# Tuning a nanobody against shikimate kinase

The target, shikimate kinase from Chloroflexia: MNAILYLVTGAPGAGKSLALEHVLARNSPYLAFDIDWLAAPASQLARTDIMSTSTTWPAYNAVWLEFLHAIHKNHRRAIFFSPLDQRDLALSGQPAWCERIEWLLLDCADHTRRTRLRQRPGWTEAMIAEALADAQVLREQISAQIDTGSATPDEVAAAILDWVERLGVRD

The starting nanobody: EVQLVESGGGLVQAGGSLRLSCVASGIIFDDGASAWYRQPPGNERDWVATITYRGAGYADSVKGRFTVSRDNAKNTLYLQMNSLEPEDTATYYCWDRESQIWGQGTLVTVSS

Co-folded model of the target and the binder:
Amino acid sequence: MNAILYLVTGAPGAGKSLALEHVLARNSPYLAFDIDWLAAPASQLARTDIMSTSTTWPAYNAVWLEFLHAIHKNHRRAIFFSPLDQRDLALSGQPAWCERIEWLLLDCADHTRRTRLRQRPGWTEAMIAEALADAQVLREQISAQIDTGSATPDEVAAAILDWVERLGVRD
Amino acid sequence: EVQLVESGGGLVQAGGSLRLSCVASGIIFDDGASAWYRQPPGNERDWVATITYRGAGYADSVKGRFTVSRDNAKNTLYLQMNSLEPEDTATYYCWDRESQIWGQGTLVTVSS
Repeated sequence: MNAILYLVTGAPGAGKSLALEHVLARNSPYLAFDIDWLAAPASQLARTDIMSTSTTWPAYNAVWLEFLHAIHKNHRRAIFFSPLDQRDLALSGQPAWCERIEWLLLDCADHTRRTRLRQRPGWTEAMIAEALADAQVLREQISAQIDTGSATPDEVAAAILDWVERLGVRD
Repeated sequence: EVQLVESGGGLVQAGGSLRLSCVASGIIFDDGASAWYRQPPGNERDWVATITYRGAGYADSVKGRFTVSRDNAKNTLYLQMNSLEPEDTATYYCWDRESQIWGQGTLVTVSS
């Protein structure tokens, strides 16, 4: 089994959490993980809130990359949901065990993103502007994309699983 | 103690260009988010552009005409404004997410 890292990314408002929920609900041979799932115990270990401190991100990402290596050693494929991009991964140290890294962007139109984020408690217009800027940058970086504004969450989950299946067959 | 000071505004004819600067003191621009906003006369403050460590994003009304950049060595945020239109007339404000501080603004007037 080739060591392929399947990364699903997107700026806030892309629908990553809902897509992951629907991926988990399907009977699929693929494991799926959210980068945020270890944030609380990692913050406890680091004795700082790693979600609010950019200096801890490379170390936190490295922990996840080692865990995903362990998944590969067990002959399983994992889909990793995160806000990472190629620069973030390079700063964390690209894993030598990985033969190929495949990127998928979950995206939506700017007006859809504004609508979604305005509904979230605690989101200010400045935070929304930052998310729009991040989304614009990711759009330029990542060619494989799913528009979550034009598909149901279950259709998005199906497209993600099909993407992983197609890439694994090429091996 | 902590200040953002905008400069470079003025009167310009439609089709012209201006470069705005925002110099920070008491804080240091870093890899976090910094932004330009504008307030047209008699209207609400509107988002113009944001720069983060990842790159830059723009409001639809200015895409392709405006460019935000940041020189962390000079502790300065820039806005290059090209192909100016009368609708770009506004007071332009610098904003920094880490400090949550606004500048006092610089007026841009675009005449037809």

The site is mostly helical, with a loop at Pro83 to Asp85, and carries the acidic residues Asp85, Asp88, Glu130 and Asp134. The nanobody meets it chiefly through its CDR2 loop, helped by CDR1, CDR3 and the framework.

All structures and binding effects here are predictions from modelled interfaces, not measurements. Mutations are always in the binder, and numbering runs sequentially along each chain. The starting nanobody is the first lead.

## Design 1

Q: Do arginine 54 to lysine, glycine 57 to leucine and tyrosine 58 to phenylalanine, all in CDR2, undermine what the current lead does well?

A: Yes, predicted binding suffers badly, and the lead stands. Arg54 forms salt bridges with the target's Asp85 and Asp88 and hydrogen-bonds to its Pro83 backbone. Lysine keeps the charge but may not span that network. No reliable pose emerges, so the other mutations could equally be responsible.

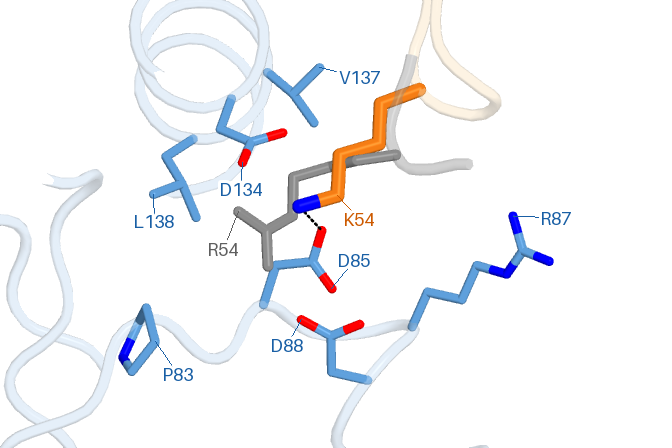
Arginine 54 to lysine near Pro83, Asp85 and Asp88, with the old side chain gray, the new one orange and target residues blue. Throughout, dashed lines are the polar contacts of just the one model drawn; the text goes by what most predictions agree on, which may be fewer bonds.

## Design 2

Q: Do glycine 55 to leucine and tyrosine 58 to asparagine do anything to binding?

A: Yes, they sharply weaken it in the prediction, and both are dropped. Gly55 only grazes the target's Val137, while Tyr58 bonds to its Gln136 through backbone, which asparagine also has. That makes lost glycine flexibility a plausible cause, though no dependable pose confirms it.

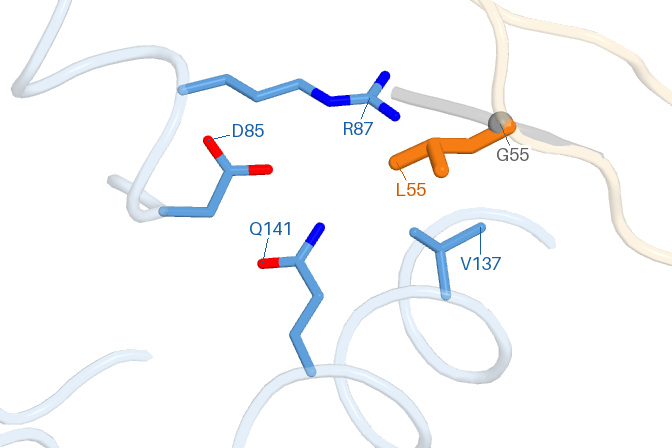
Glycine 55 to leucine, overlaid on the earlier pose near Arg87 and Val137.

## Design 3

Q: Would tyrosine 53 to tryptophan and arginine 54 to serine likely compromise the binder's hold?

A: Yes, severely: the model cannot place this binder with confidence, and the lead stays. Tryptophan lacks the hydroxyl of Tyr53, which hydrogen-bonds to the target's Asp88, and serine cannot replace Arg54's salt bridges. Both probably suit this acidic patch poorly.

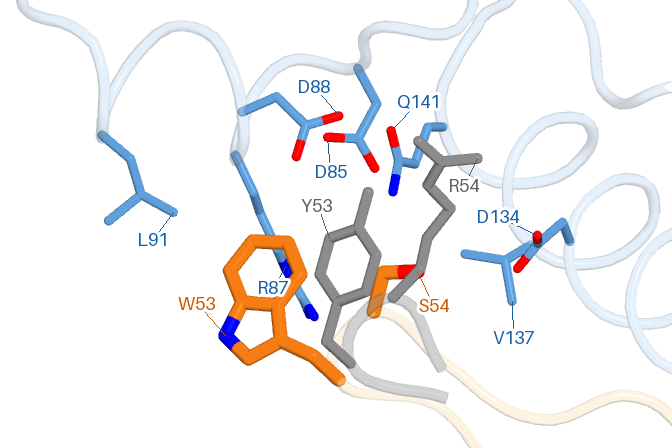
Tyrosine 53 to tryptophan and arginine 54 to serine, overlaid on the earlier pose near Asp85, Arg87 and Asp88.

## Design 4

Q: Gain, loss or no change from tyrosine 53 to arginine, tyrosine 58 to leucine and, in CDR3, arginine 97 to lysine?

A: A predicted gain, and all three enter the current lead. Arg53 trades tyrosine's hydrogen bond and packing with the target's Asp88 for a salt bridge, keeping the backbone bond to Arg87. Leu58 retains the backbone bond to the target's Gln136, and Lys97 the salt bridge to Glu130. The binder's Thr52 and Arg54 also now rest against the target's Asp134. Better charge matching may explain the gain, but no mutation is tested alone.

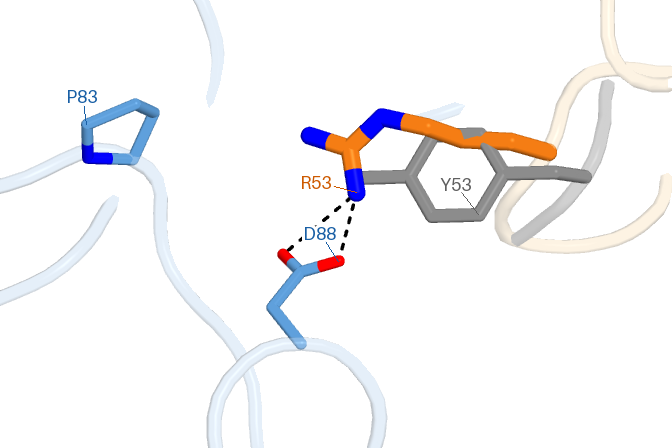
Tyrosine 53 to arginine beside Pro83 and Asp88.

## Design 5

Q: After alanine 33 to serine in CDR1 and leucine 58 to histidine, how well does this binder bind?

A: Probably better than before, so this becomes the current lead. Ser33 lies against the target's Glu130 as alanine did, and adds a hydrogen bond, a natural role for a small hydroxyl beside a carboxylate. His58 preserves the backbone bond to the target's Gln136. The new bond is an appealing explanation, though histidine may contribute.

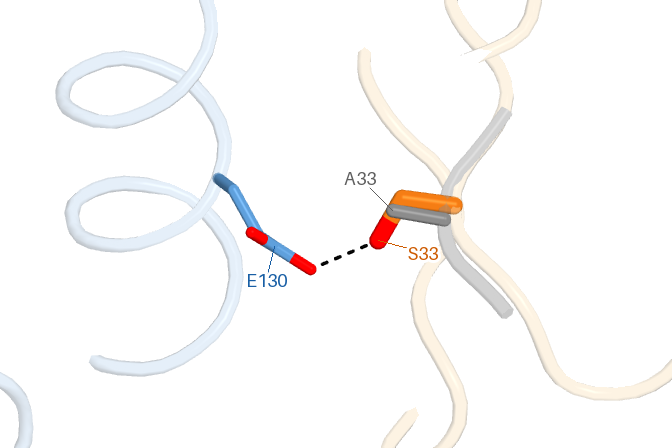
Alanine 33 to serine beside Glu130.

## Design 6

Q: Do serine 33 to glutamate, glycine 55 to proline and glycine 57 to serine give better affinity than the current lead has?

A: No, predicted affinity is far poorer, and none is kept. Glutamate would put a negative charge where Ser33 bonds to the target's Glu130, inviting repulsion. Replacing both glycines may also strain CDR2. Without a trustworthy pose, these effects cannot be separated.

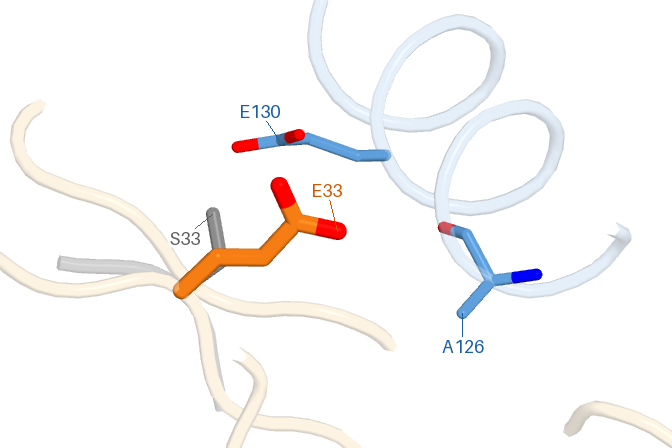
Serine 33 to glutamate, overlaid on the earlier pose near Ala126 and Glu130.

## Design 7

Q: Do threonine 50 to lysine and arginine 54 to phenylalanine undermine the current lead's strengths?

A: Yes, heavily in the model, which finds no convincing pose, so the lead holds. Thr50 sits against the target's Ala133, perhaps too snug a spot for lysine. Arg54 by now pairs with the target's Asp134 as well as Asp85 and Asp88, and phenylalanine offers them no charge.

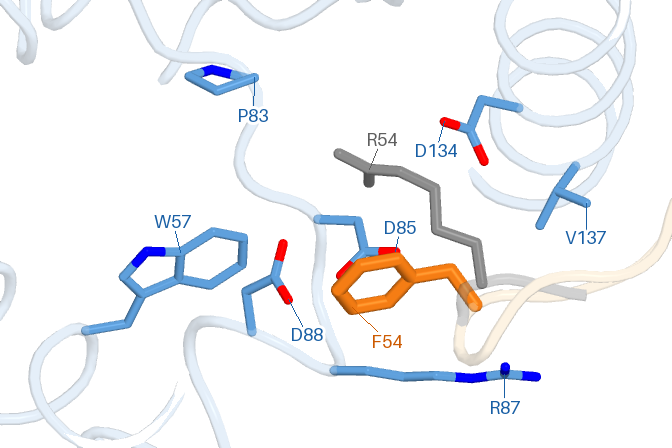
Arginine 54 to phenylalanine, overlaid on the earlier pose near Asp85, Asp88 and Asp134.

## Design 8

Q: Do glycine 55 to tyrosine and alanine 56 to tyrosine have any effect on binding?

A: Yes, they greatly weaken predicted binding and are discarded. The original residues only brush the target, around Arg87, Ala133 and Val137. Light contact need not mean spare room: the rings may crowd the helix or reshape the loop, though their placement is uncertain.

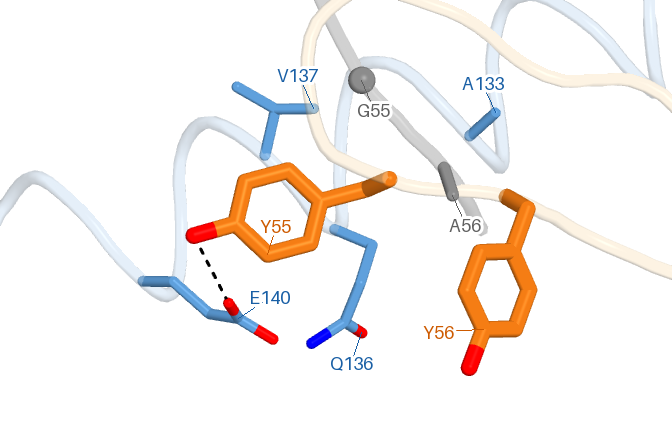
Glycine 55 and alanine 56 to tyrosine near Ala133, Gln136 and Val137.

## Design 9

Q: Would glycine 57 to isoleucine and tryptophan 95 to methionine likely loosen the binder's hold?

A: Yes, the modelled hold is far weaker, with no settled pose, and the lead remains. Gly57 skims the target's Ala133 and Gln136, where a branched side chain may not fit. Methionine also removes the broad CDR3 ring that lies against the target's Ala126.

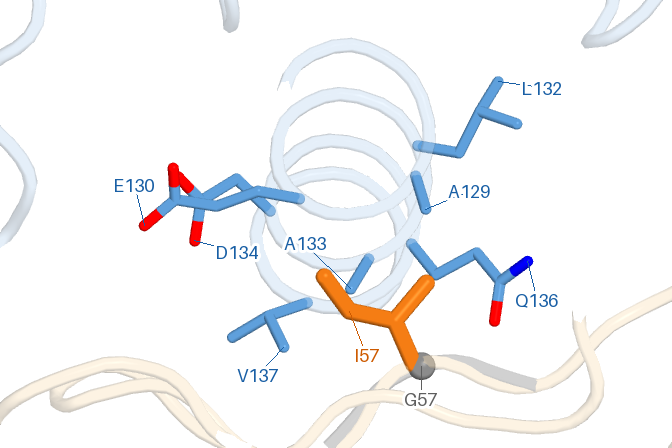
Glycine 57 to isoleucine, overlaid on the earlier pose near Ala133 and Gln136.

## Design 10

Q: Gain, loss or no change from threonine 50 to valine and glycine 55 to aspartate?

A: A large predicted loss, so neither carries forward. Valine is about threonine's size and could plausibly still meet the target's Ala133. Aspartate both replaces a flexible glycine and brings negative charge toward an acidic site. It seems the likelier cause, but no reliable pose settles this.

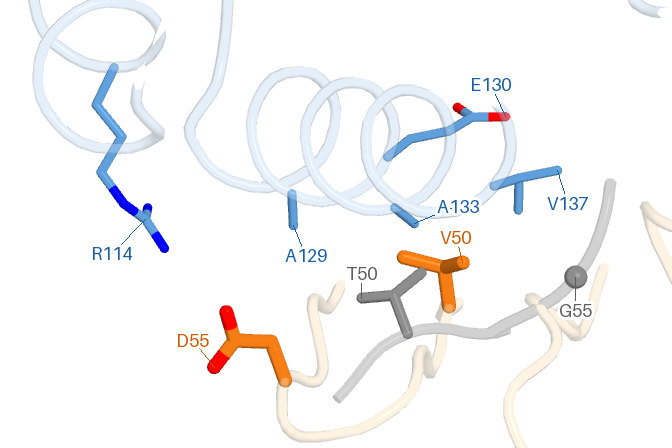
Threonine 50 to valine and glycine 55 to aspartate near Ala133 and Val137.

## Design 11

Q: After threonine 52 to arginine and arginine 54 to leucine, how well does this binder bind?

A: Probably far less well, leaving the lead unchanged. Thr52 hydrogen-bonds to the target's Asp134, and leucine gives up Arg54's salt bridges. The pose becomes doubtful, suggesting that an arginine placed nearby cannot simply take over.

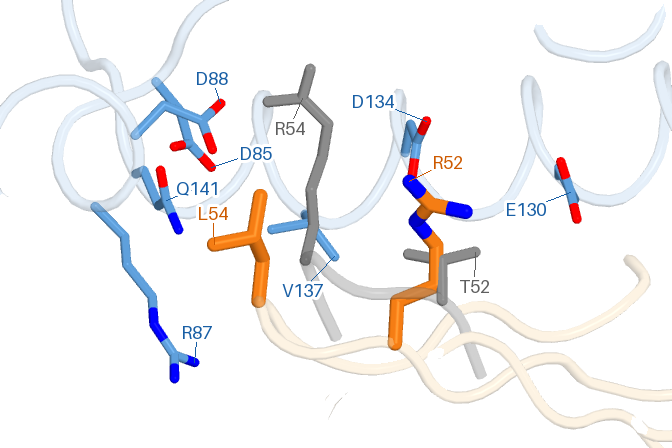
Threonine 52 to arginine and arginine 54 to leucine near Asp85, Asp88 and Asp134.

## Design 12

Q: Do arginine 53 to methionine, arginine 54 to leucine and glycine 55 to tryptophan improve on the current lead's affinity?

A: No, computed affinity is much poorer, with no credible pose, and all are set aside. Both arginines pair with the target's Asp88. Hydrophobic replacements would leave that carboxylate and its acidic neighbours without partners, while tryptophan adds bulk near Val137.

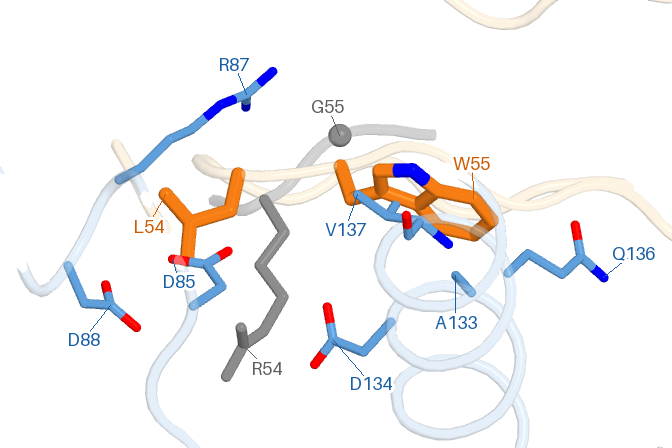
Arginine 54 to leucine and glycine 55 to tryptophan, overlaid on the earlier pose near Asp85, Asp88 and Val137.

## Design 13

Q: Do arginine 54 to tryptophan and alanine 56 to glycine undercut what the current lead achieves?

A: Yes, predicted binding falls steeply, and the lead is retained. Tryptophan might mimic Arg54's packing against the target's Val137, but not its salt bridges. Glycine removes only a faint contact and may loosen the loop. No firm pose shows which matters more.

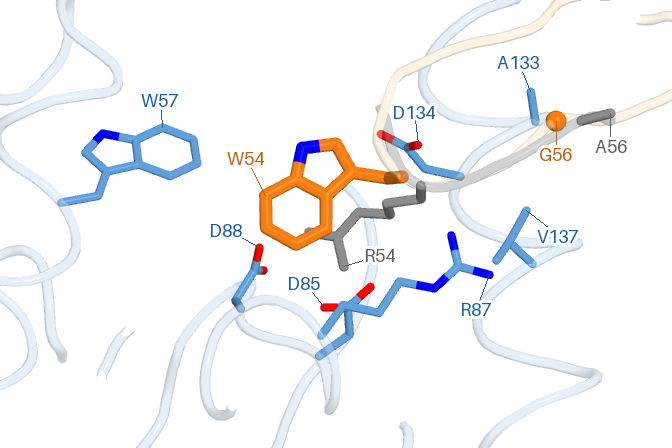
Arginine 54 to tryptophan and alanine 56 to glycine, overlaid on the earlier pose near Asp85, Asp134 and Val137.

## Design 14

Q: Do arginine 53 to lysine and glycine 55 to methionine change binding at all?

A: Yes, they weaken it drastically in the prediction, and neither is adopted. Lysine could in principle keep the salt bridge to the target's Asp88, so the old contacts do not readily explain the lost pose. Suspicion falls on Gly55, whose replacement has accompanied a large loss every time.

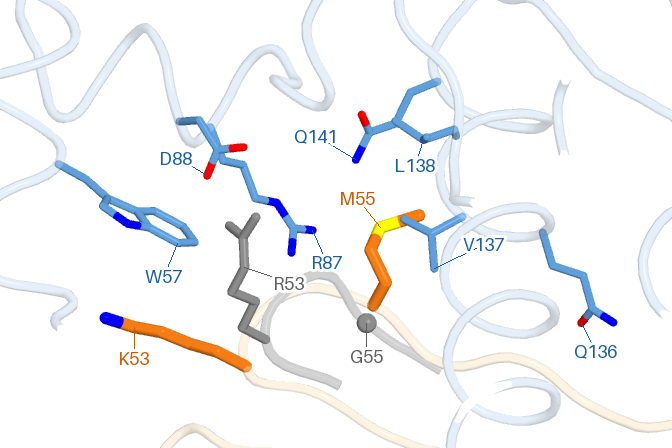
Arginine 53 to lysine and glycine 55 to methionine, overlaid on the earlier pose near Arg87, Asp88 and Val137.

## Design 15

Q: Would arginine 54 to asparagine and glycine 55 to leucine likely compromise the hold on the target?

A: Yes, the predicted hold is far worse, no clear pose forms, and the lead stays. Asparagine can hydrogen-bond but is short and neutral, probably inadequate for the target's clustered aspartates. Leucine again puts bulk where glycine sat.

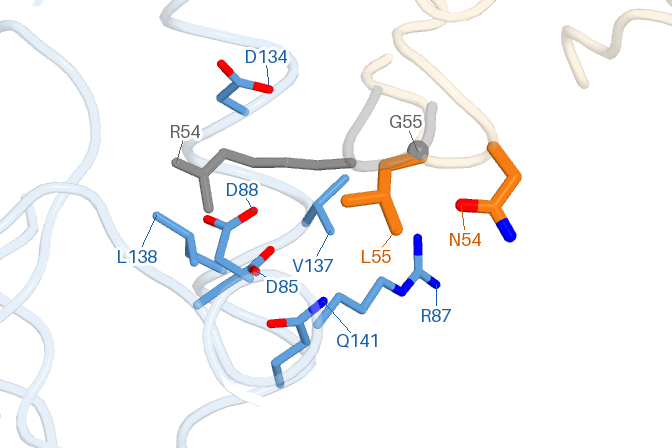
Arginine 54 to asparagine and glycine 55 to leucine, overlaid on the earlier pose near Asp85, Asp88 and Asp134.

## What this target wants

The best design overall is design 5: EVQLVESGGGLVQAGGSLRLSCVASGIIFDDGSSAWYRQPPGNERDWVATITRRGAGHADSVKGRFTVSRDNAKNTLYLQMNSLEPEDTATYYCWDKESQIWGQGTLVTVSS

It differs from the start at Ser33, Arg53, His58 and Lys97, is predicted to bind better, and has a confidently modelled interface.

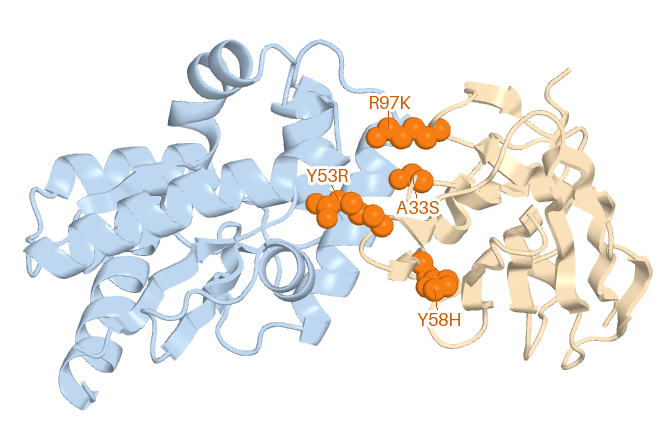
The final complex, with the target pale blue, the binder pale orange and side chains that differ from the start as orange spheres.

The predictions favor positive charges and hydrogen-bond donors facing the target's acids. The binder's Arg54 pairs with Asp85, Asp88 and Asp134, supported by Arg53 at Asp88 and Thr52 at Asp134. The target's Glu130 suits a small hydroxyl at binder position 33 and lysine or arginine at 97.

The binder's Trp47, Thr50 and Trp95 supply packing against the target's helix from Ala126 to Ala133. Position 58 bonds through its backbone and accommodates tyrosine, leucine or histidine. The binder's Asp60 remains near the target's like-charged Asp110, an untested mismatch.

The predictions argue against replacing Arg54, Gly55 or Gly57, and against adding bulk or negative charge in that stretch of CDR2. Those mutations always came with others, so these warnings rest on recurring patterns rather than isolated tests.